# Mutations at a nanobody interface with a bacterial tetraphosphatase

## The target surface

The nanobody covers a surface of helices and connecting loops on a symmetrical bis(5'-nucleosyl)-tetraphosphatase from a Chloroflexota bacterium. The sequence shown may be a single domain of this enzyme. All structures and binding effects described here are computed predictions and should not be taken as experimental findings.

Target sequence: MSELLKKLNEYLNGLPIQLQDHLHRTAKLGRELSILHEVNEEKVFVSCIAHDIAKKLNNDEILEESIQNKLTISFEEEKSPILMHGPLAAFWLRKKFKCKDQEIIDSVFFHTTGRPYMSQIEKVVFLADKVEPQKVESNPDLLEVLDVCQSDLDLAIFKYLEMKIRQLLNQGVIIHPLAIEARNFYMK

Starting nanobody: QVQLQESGGGLVQAGGSLRVSCAASGRDLGRYAVAWFRQAPGKEREFLAAMGWNRRTYYGDSVRGRFTISRDYAKNSVDLQLDGLRPEDTAVYYCAAQEFPPDDLKASSFDYWGQGTQVTVSS

Structure prediction before any mutation:
């Protein structure tokens, strides 16, 4: 674990500073939520640090890298390649950083859309990415999600996905099927 | 390392149905592509159906409309419902998985395989 985090920290130094700051804010919130919900804080922290490492690449580069490594790209992902940054980051964790921890890899892989039956680590990483302080500052409606995630991860996930799907519909932007399935799964 | 286990095979009369299941021991298959193949004696492995991490399903031409792939979230399994079975469907049915889904669905594209389950359809 410490060797993986050391390699990741060295890699982060080469990223744009705004991306570095996002990863650190996400990791800080992730650790706080992991303590609150009694989830493995080291795995959450590492996953949060790693979750957006493929965002160094622009959309065209993400698509090219995914195709070159023979990763399946759906219609939705072809139309919006940024949707592959989670899967690509997870692939890099496995192949470049030699991560063998399935929970860390799953948390990075599914962090953008969520999925049905997320692990506790996945839920914390998902939420920490969506409601870290800069995200809430930019969109105060997220404050309700941040408040709910202190006590109910599943409800927070549902509330976030409801808001996000409504936003995407209003913008006329493609919606990944897994986001819809996750929203339906966490619906009470 | 993923270890796959098929179950649900057996003997059935023509026109009948079976459900075969593919489960990984202690491992979530959520980001894996999971596929079903079959192999009759003296023939090559034939692709039947697949499901990717993105929930898209794919079917071989010979089984389209008769076989249905699905995921059982509670059991962490990927199942293949076999309907309208014919004697020519007699084969060993294999589950295969690939951690990062491949760009094609040939048997050579899958790294992990179960040991297979026999399906026998009598006339």
């Amino acid at each position: 674990m410490s060797e993986l985090l050391k390699k990741l920290n060295e890699y982060l130094n080469g990223l744009p500073i705004q991306l570095q700051d996002h990863l650190h804010r996400t990791a800080k919130l992730g650790r706080e939520l992991s303590i609150l919900h009694e989830v493995n804080e080291e795995k959450v922290f590492v996953s949060c640090i790693a979750h957006d490492i493929a965002k160094k690449l622009n959309n065209d580069e993400i698509l090219e890298e995914s195709i070159q490594n023979k990763l399946t790209i759906s219609f939705e992902e072809e139309k919006s390649p940024i949707l592959m940054h989670g899967p690509l980051a997870a692939f890099w964790l496995r192949k470049k950083f030699k991560c063998k921890d399935q929970e860390i890899i799953d948390s990075v892989f599914f962090h953008t859309t969520g999925r049905p039956y997320m692990s506790q680590i996945e839920k914390v990483v998902f939420l920490a990415d969506k409601v870290e302080p800069q995200k809430v500052e930019s969109n105060p409606d997220l404050l309700e999600v941040l408040d709910v995630c202190q006590s109910d991860l599943d409800l927070a996930i549902f509330k976030y996905l409801e808001m996000k799907i409504r936003q995407l519909l209003n913008q006329g932007v493609i919606i990944h099927p897994l986001a819809i399935e996750a929203r339906n799964f966490y619906m009470k | 390392q993923v270890q796959l286990q098929e179950s649900g095979g057996g003997l059935v009369q023509a026109g009948g149905s079976l459900r075969v299941s593919c489960a990984a021991s202690g491992r979530d298959l959520g980001r894996y592509a999971v596929a079903w193949f079959r192999q009759a004696p003296g023939k090559e492995r034939e692709f039947l159906a697949a499901m990717g991490w993105n929930r898209r399903t794919y079917y071989g031409d010979s089984v389209r409309g008769r076989f249905t792939i699905s995921r059982d979230y509670a059991k962490n399994s990927v199942d293949l419902q076999l309907d309208g079975l014919r004697p020519e469907d007699t084969a060993v049915y294999y589950c295969a998985a690939q951690e990062f889904p491949p760009d094609d669905l040939k048997a050579s594209s899958f790294d992990y395989w179960g040991q297979g389950t026999q399906v026998t359809v009598s006339s």

Residues are numbered sequentially along each chain, without an antibody numbering scheme. The site has a hydrophobic patch formed by target Leu71, Ala90, Phe91, Phe109 and Phe110. Around it lie the target's Lys70 to Ser74 loop, acidic Glu77, Asp106 and Glu181, and basic Arg94 and Arg115.

The nanobody faces this surface with its three binding loops, CDR1 to CDR3. All mutations are in the nanobody, and each candidate is compared with its parent, the best design up to that point.

## The edges of the site

Asp28 to Arg, Glu99 to Asp and Pro102 to Ile together give a candidate predicted to bind more tightly than the starting design. In CDR1, Asp28 forms a salt bridge with target Arg115 but sits near the like charges of target Asp106 and Glu122. Arginine gives up that bridge, avoids the repulsion and lies against target Tyr117.

In CDR3, the shorter Asp99 keeps the salt bridge to target Arg94. Ile102 rests on target Lys70, although the backbone hydrogen bonds from binder residues 101 and 102 to target Thr72 are lost. Relief of repulsion may contribute, but no mutation is tested alone. All three are carried forward.

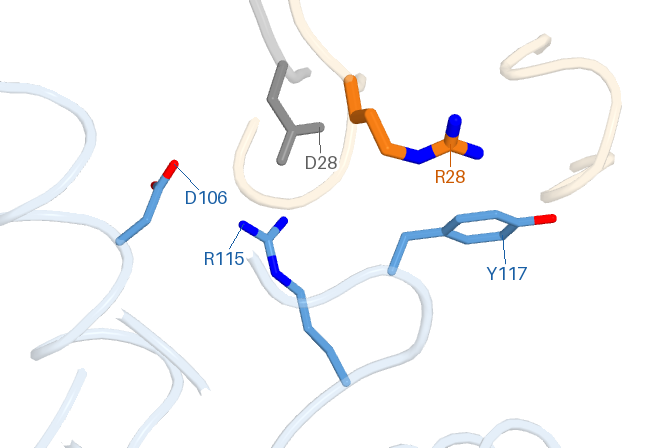
Asp28 to Arg beside target Asp106, Arg115 and Tyr117, with the old side chain in gray, the new one in orange and target residues in blue. Throughout, dashed lines are the polar contacts of just the one model drawn; the text counts only contacts that most of the models share.

With Trp53 to Tyr and Arg56 to Asn, both in CDR2, the binder is predicted to grip the target less well. Tyrosine adds a hydrogen bond to target Glu77, but its smaller ring no longer reaches target Pro87 or His176. Asn56 preserves arginine's hydrogen bond to the backbone of target Ile73 and also meets Ser74. Elsewhere, binder Asp103 loses its backbone bond to target Lys70. These mixed changes do not single out a cause, and the parent is retained.

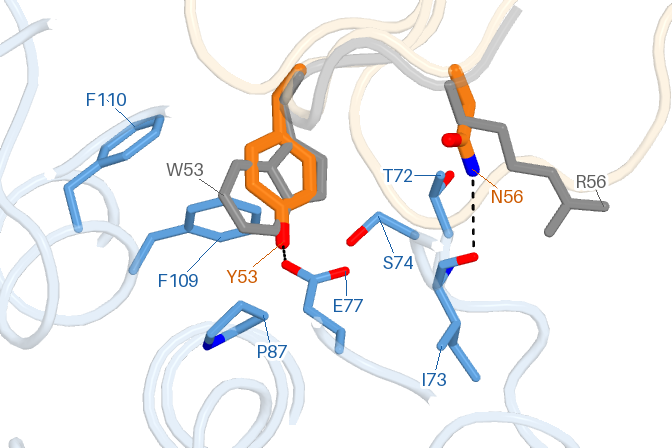
Trp53 to Tyr and Arg56 to Asn, with target Ile73, Ser74, Glu77, Pro87 and Phe109.

## The hydrophobic patch and its surroundings

Relative to the parent, Arg56 to Glu, Phe100 to Val and Asp103 to Glu greatly weaken the predicted association. The candidate has no reliable docked structure, so only the parent's contacts can be read. There, Phe100 of CDR3 lies against target Leu71, Ala90, Phe91, Arg94 and Phe109. Valine is probably too small to cover this patch, and the charge reversal at binder position 56 may add to the cost.

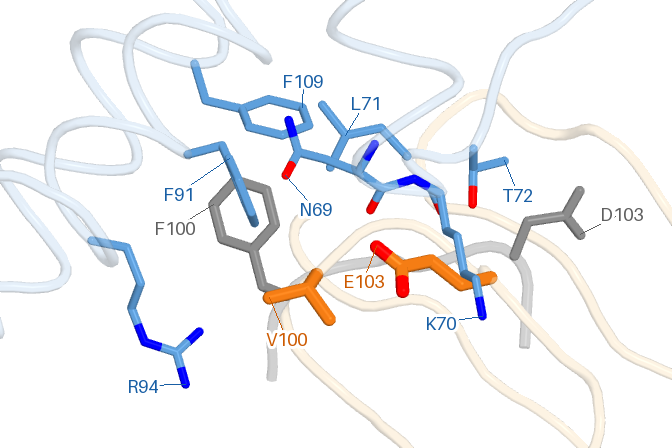
Phe100 to Val and Asp103 to Glu, overlaid on the parent's pose near target Lys70, Leu71, Phe91 and Phe109.

Tyr58 to Phe and Phe100 to Ile are flagged in the prediction as probably much looser than the parent, again without a dependable binding mode. Tyr58 of CDR2 only grazes target Thr72, so suspicion falls mainly on position 100. Isoleucine is hydrophobic, but its branched side chain lacks the broad, flat face of a ring.

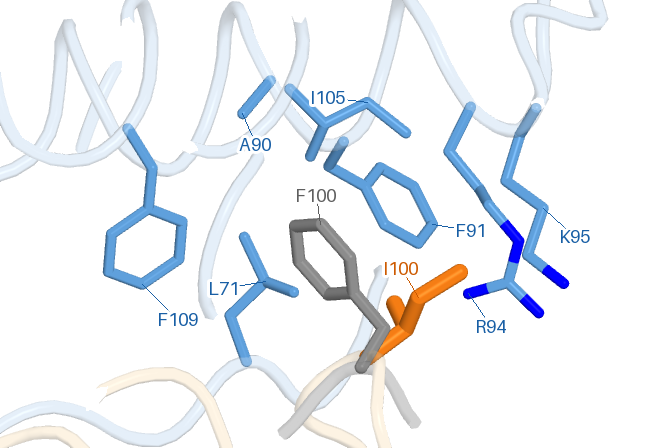
Phe100 to Ile, overlaid on the parent's pose among target Leu71, Ala90, Phe91, Arg94 and Phe109.

With Trp53 to His, Arg55 to Ile and Phe100 to Glu, the expected grip is far poorer and the binder cannot be placed with confidence. Histidine offers less surface to target Pro87, Phe109 and Leu178, and isoleucine cannot reproduce the salt bridge from Arg55 to target Glu181. Glutamate brings a charge to the hydrophobic patch. Any of these could be responsible.

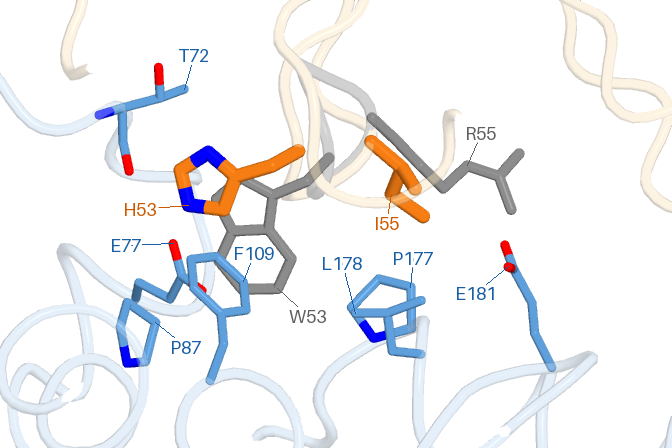
Trp53 to His and Arg55 to Ile, with target Glu77, Pro87, Phe109, Leu178 and Glu181.

Against the same parent, Arg28 to Gly, Phe100 to Tyr and Ile102 to Phe sharply weaken the modelled association, leaving the docking uncertain. Glycine removes the side chain that meets target Tyr117, while Phe102 puts a bulkier group beside target Lys70. Tyr100 keeps the aromatic ring, but its hydroxyl may be hard to accommodate in a largely nonpolar space.

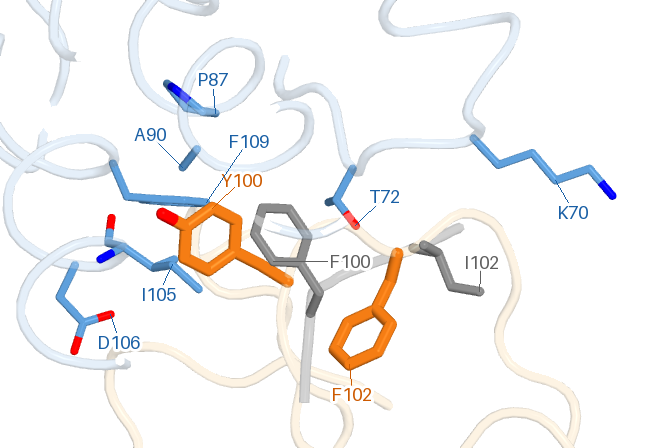
Phe100 to Tyr and Ile102 to Phe, overlaid on the parent's pose near target Lys70, Pro87, Ala90 and Phe109.

Arg31 to Met, Tyr58 to Thr and Phe100 to Ile are flagged as probably far looser, and the prediction settles on no clear complex. In the parent, Arg31 of CDR1 forms a salt bridge with target Asp106, hydrogen-bonds to Gln102 and lies along Ile105, Phe109 and Phe110. Methionine could imitate the nonpolar stem but not the charged tip. Its cost cannot be separated from that of the other mutations, especially the loss of Phe100.

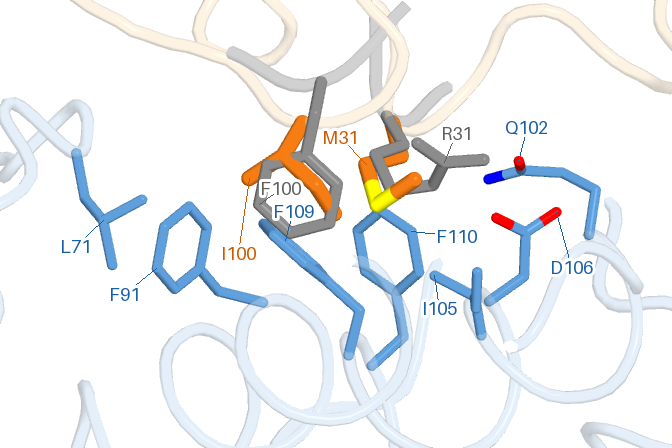
Arg31 to Met and Phe100 to Ile, with target Leu71, Phe91, Gln102, Asp106 and Phe109.

## The target loop around Thr72 and neighbouring contacts

With Arg27 to Thr, Gly30 to Leu and Arg56 to Met, the binder is predicted to hold the target far less well, and its placement is unresolved. In CDR1, Thr27 cannot keep the parent's salt bridge to target Asp106, and Leu30 may crowd target Phe110 and Arg115, which glycine just brushes. The Met56 side chain has no hydrogen-bond donor for the backbone of target Ile73.

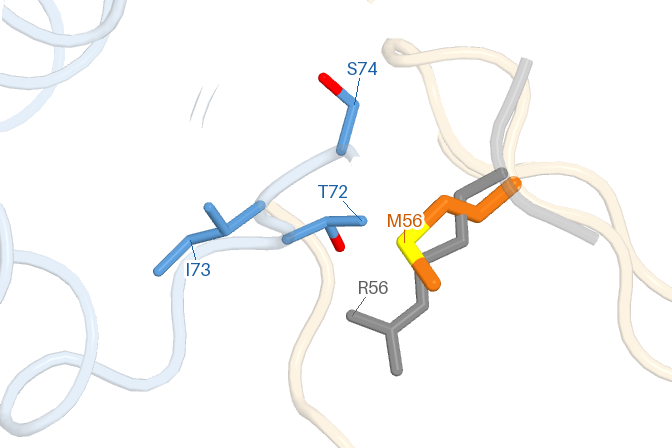
Arg56 to Met beside target Thr72, Ile73 and Ser74.

Relative to the parent, Ala33 to Leu, Gly52 to Ala and Arg56 to Asn greatly strengthen the predicted association. Leu33 in CDR1 and Ala52 in CDR2 each make a light contact with target Thr72, where their predecessors have no steady contact. Asn56 again keeps the bond to the target Ile73 backbone and adds contact with Ser74, while binder Asn54 loses its bond to the Thr72 backbone.

These modest changes do not explain so large a gain. Since Asn56 also appears in an earlier, weaker candidate, the added bulk at positions 33 and 52 may matter, perhaps by steadying the binder's loops. This candidate becomes the parent.

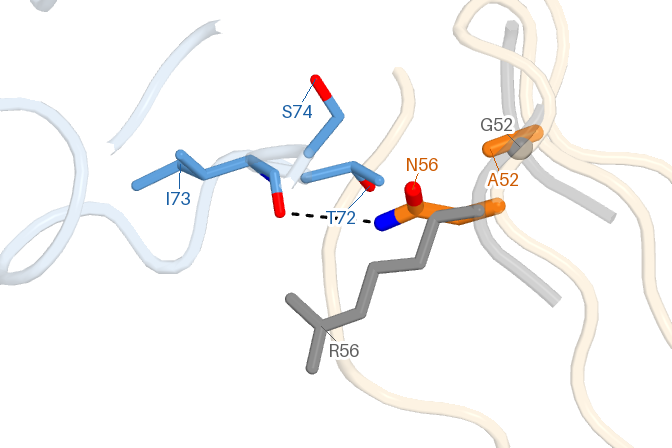
Arg56 to Asn and Gly52 to Ala along target Thr72, Ile73 and Ser74.

Arg31 to Lys and Asn56 to Asp are flagged as probably much looser in the modelled complex. Lysine keeps the polar bonds to target Gln102 and Asp106 but loses contact with Ile105 and Phe109. Aspartate, lacking the amide donor of asparagine, loses the hydrogen bond to target Ile73 and the contact with Thr72. Both mutations look conservative, yet each removes a specific interaction.

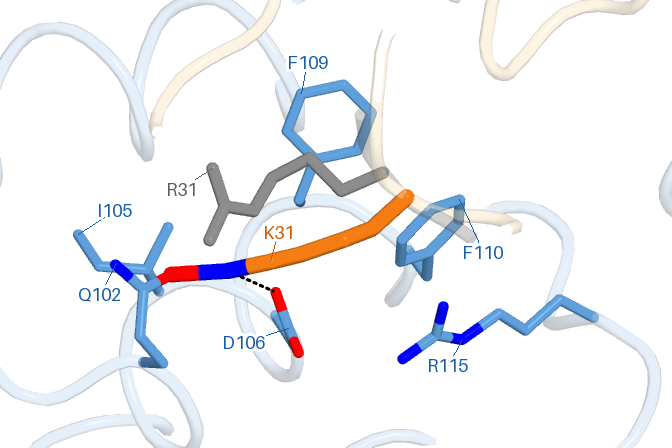
Arg31 to Lys among target Gln102, Ile105, Asp106, Phe109 and Phe110.

With Arg55 to Lys, Ile102 to Ser and Asp103 to Lys, the predicted grip is far worse. Lys55 still pairs with target Glu181 but leaves Pro177, and the small Ser102 only skims target Lys70 and Thr72. Lys103 retains its backbone bond to target Lys70 while bringing a like charge to that area. Binder framework residue Tyr73 also loses its contacts with target Pro116, Tyr117 and Glu181, suggesting a disturbance across the site.

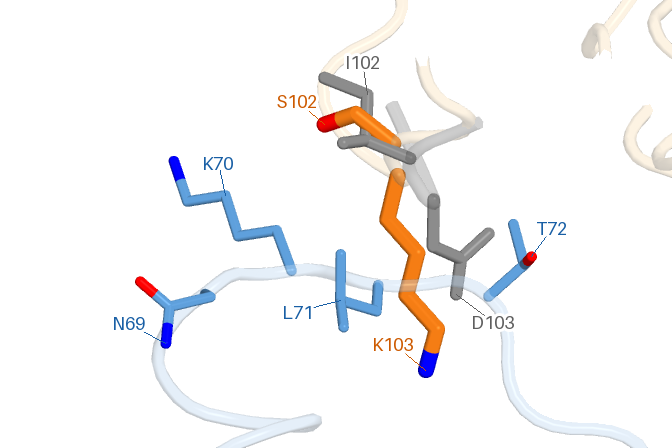
Asp103 to Lys and Ile102 to Ser beside target Asn69, Lys70, Leu71 and Thr72.

Compared with the parent, Gly30 to Arg, Asn56 to Trp and Asp99 to Gln greatly weaken the computed association, and no trustworthy structure emerges. Arg30 would place a large positive side chain near target Arg115. Trp56 replaces a compact amide against the target loop with a bulky ring, and neutral Gln99 cannot form the salt bridge to target Arg94.

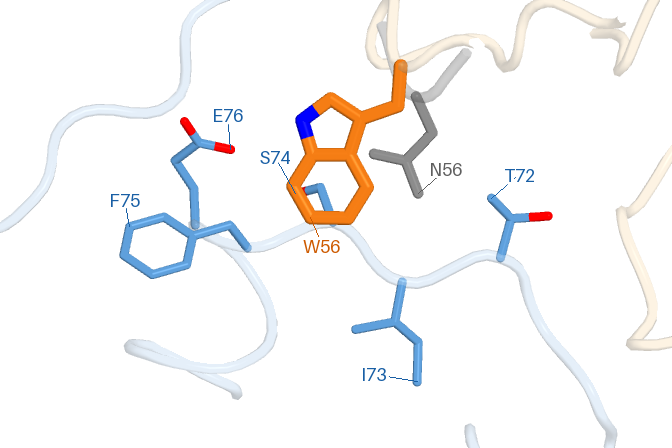
Asn56 to Trp, overlaid on the parent's pose beside target Thr72, Ile73, Ser74 and Glu76.

## The helices around Asp106 and the adjoining loops

Arg28 to Asp, Tyr32 to Phe and Asp103 to Thr are flagged as probably looser than the parent in the prediction. Restoring Asp28 recovers the salt bridge to target Arg115, but also restores the repulsion from Asp106 and forfeits the Tyr117 contact. Phe32 loses a faint contact with target Gln102, while Thr103 keeps the backbone bond to target Lys70. The result is consistent with a preference for arginine at position 28, without isolating it.

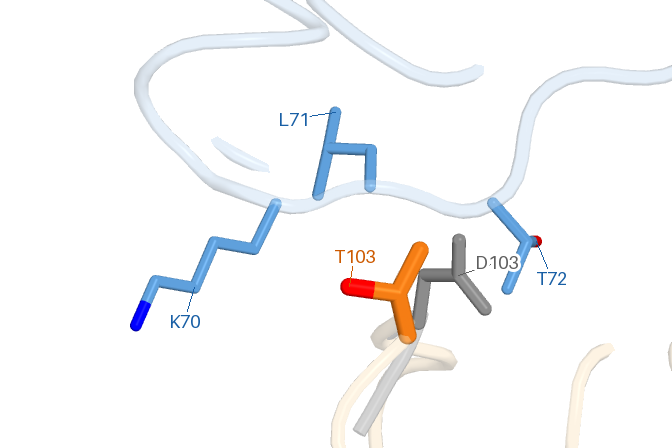
Asp103 to Thr beside target Lys70, Leu71 and Thr72.

With Arg27 to Asn, Ala52 to Ser and Asp103 to Glu, the binder is predicted to grip about as well as before. Asn27 exchanges the salt bridge to target Asp106 for a hydrogen bond and leaves Gln102. Ser52 and Glu103 both rest on target Thr72, and the backbone bond to target Lys70 persists. New hydrogen bonds from binder Tyr32, Trp53 and Asn54 bring no evident net benefit, so the parent is kept.

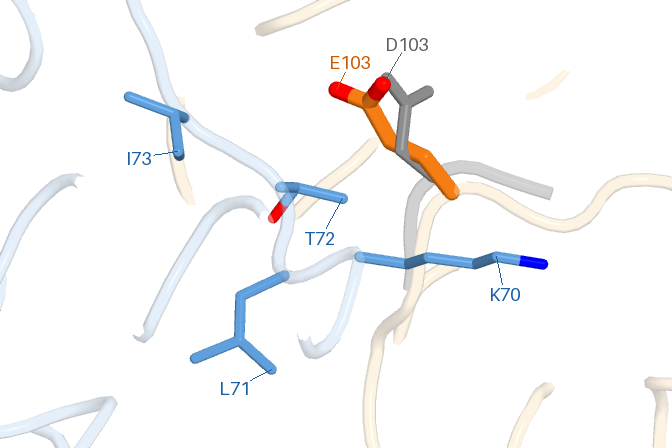
Asp103 to Glu beside target Lys70, Leu71, Thr72 and Ile73.

Relative to the parent, Arg31 to Gly, Asn56 to Gly and Tyr58 to Thr weaken the predicted association. Gly31 retains only a trace of contact with target Phe110, and binder positions 56 and 58 disengage. The nanobody shifts, so that its CDR1 backbone hydrogen-bonds to target Arg115 while its Trp53 leaves target Pro87 and Phe109. The new bonds may partly offset the missing side chains.

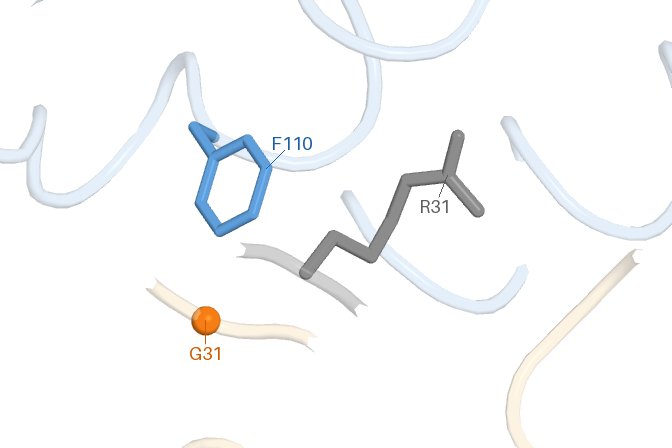
Arg31 to Gly near target Phe110, with the parent overlaid on the candidate's pose.

Phe100 to Leu and Ile102 to Arg are flagged as probably far looser than the parent when modelled. Leucine still meets target Phe91 and Arg94 but no longer reaches Leu71, Ala90 or Phe109. Arg102 gives up the contact with target Lys70 and approaches the like charge of Lys95. Both incomplete packing and repulsion plausibly contribute.

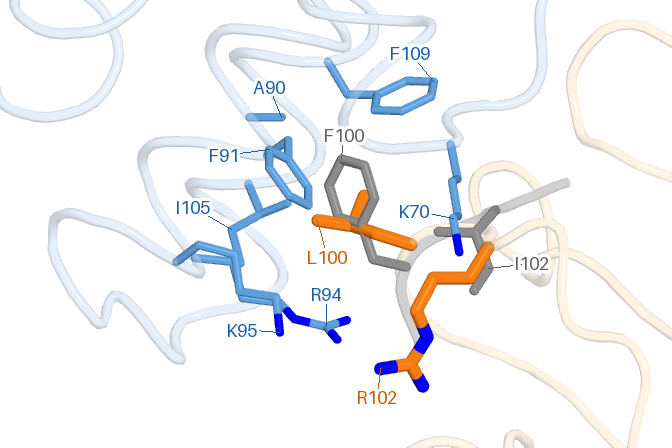
Phe100 to Leu and Ile102 to Arg, with target Lys70, Phe91, Arg94, Lys95 and Phe109.

With Arg27 to Glu, Asp99 to Thr and Phe100 to Tyr, the expected grip is far weaker and the binding mode is undetermined. Glu27 would face target Asp106 with a like charge, and Thr99 cannot pair ionically with target Arg94. Tyr100 again brings a hydroxyl to the hydrophobic patch, though the accompanying mutations obscure its share.

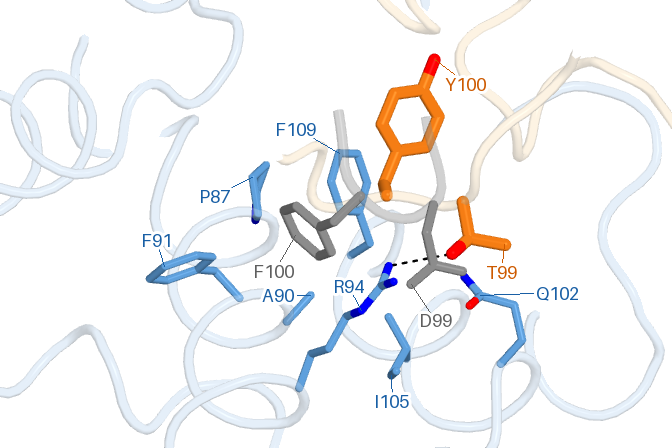
Phe100 to Tyr and Asp99 to Thr, overlaid on the parent's pose near target Ala90, Phe91, Arg94 and Phe109.

Against the parent, Arg27 to Asn and Trp53 to Tyr strengthen the predicted association. Asn27 again hydrogen-bonds to target Asp106 in place of a salt bridge. Tyr53 gives up target Pro87, His176 and Leu178, but hydrogen-bonds to Glu77 and lies against Phe109 and Phe110. Binder Phe100 loses its contact with target Arg94.

Asn27 occurs earlier in a neutral candidate and Tyr53 in a weaker one, so their value may depend on context, such as the presence of binder Leu33 and Ala52. Both mutations are kept.

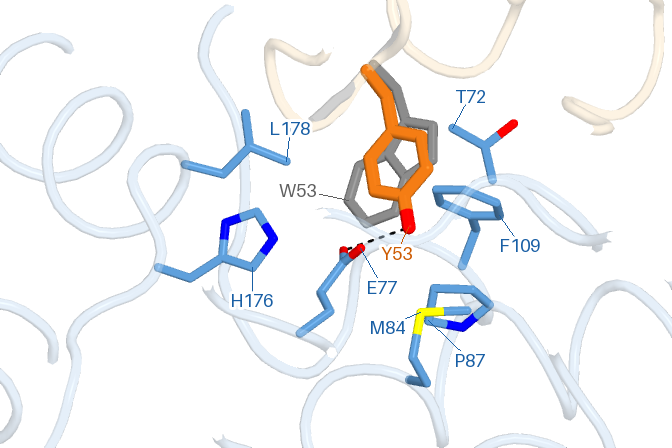
Trp53 to Tyr among target Glu77, Pro87, Phe109, His176 and Leu178.

## The assembled interface

This last candidate is the best overall, with a confidently modelled interface and much stronger predicted binding than the starting nanobody. It differs from the start at Asn27, Arg28, Leu33, Ala52, Tyr53, Asn56, Asp99 and Ile102.

Final nanobody: QVQLQESGGGLVQAGGSLRVSCAASGNRLGRYLVAWFRQAPGKEREFLAAMAYNRNTYYGDSVRGRFTISRDYAKNSVDLQLDGLRPEDTAVYYCAAQDFPIDDLKASSFDYWGQGTQVTVSS

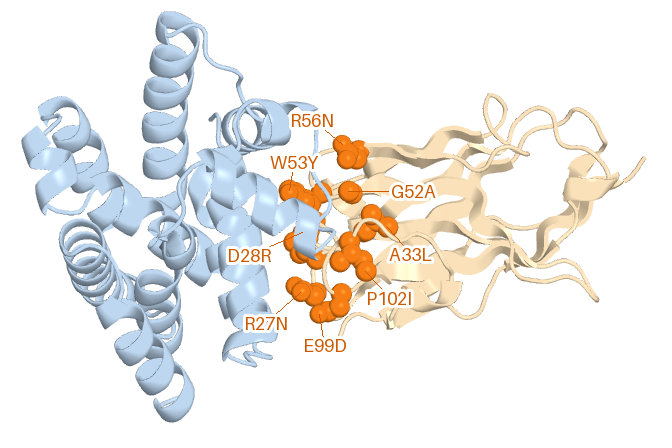
The whole final complex, with the target in pale blue, the binder in pale orange and side chains that differ from the start as orange spheres.

## What the target asks of a binder

The predictions favor phenylalanine at binder position 100, covering target Leu71, Ala90, Phe91 and Phe109. Every candidate that replaces it fares far worse, although each carries other mutations too. They also favor arginine at binder position 31, whose stem lies on hydrophobic residues while its tip meets target Asp106 and Gln102. Tyrosine at 53 can combine aromatic packing with a hydrogen bond to target Glu77.

Along the target's Lys70 to Ser74 loop, the favored design has a compact hydrogen-bond donor at binder position 56, nonpolar Leu33, Ala52 and Ile102, and CDR3 backbone bonds that tolerate several side chains at 103. At the rim, binder Asp99 pairs with target Arg94 and binder Arg55 with target Glu181. Binder Asn27 meets target Asp106, while binder Arg28 and Tyr73 rest on target Tyr117.

The predictions argue against acidic residues at binder positions 27, 28 and 56, basic ones at 102 and 103, and bulk at 30. Because all mutations are made in combination, these preferences remain inferences.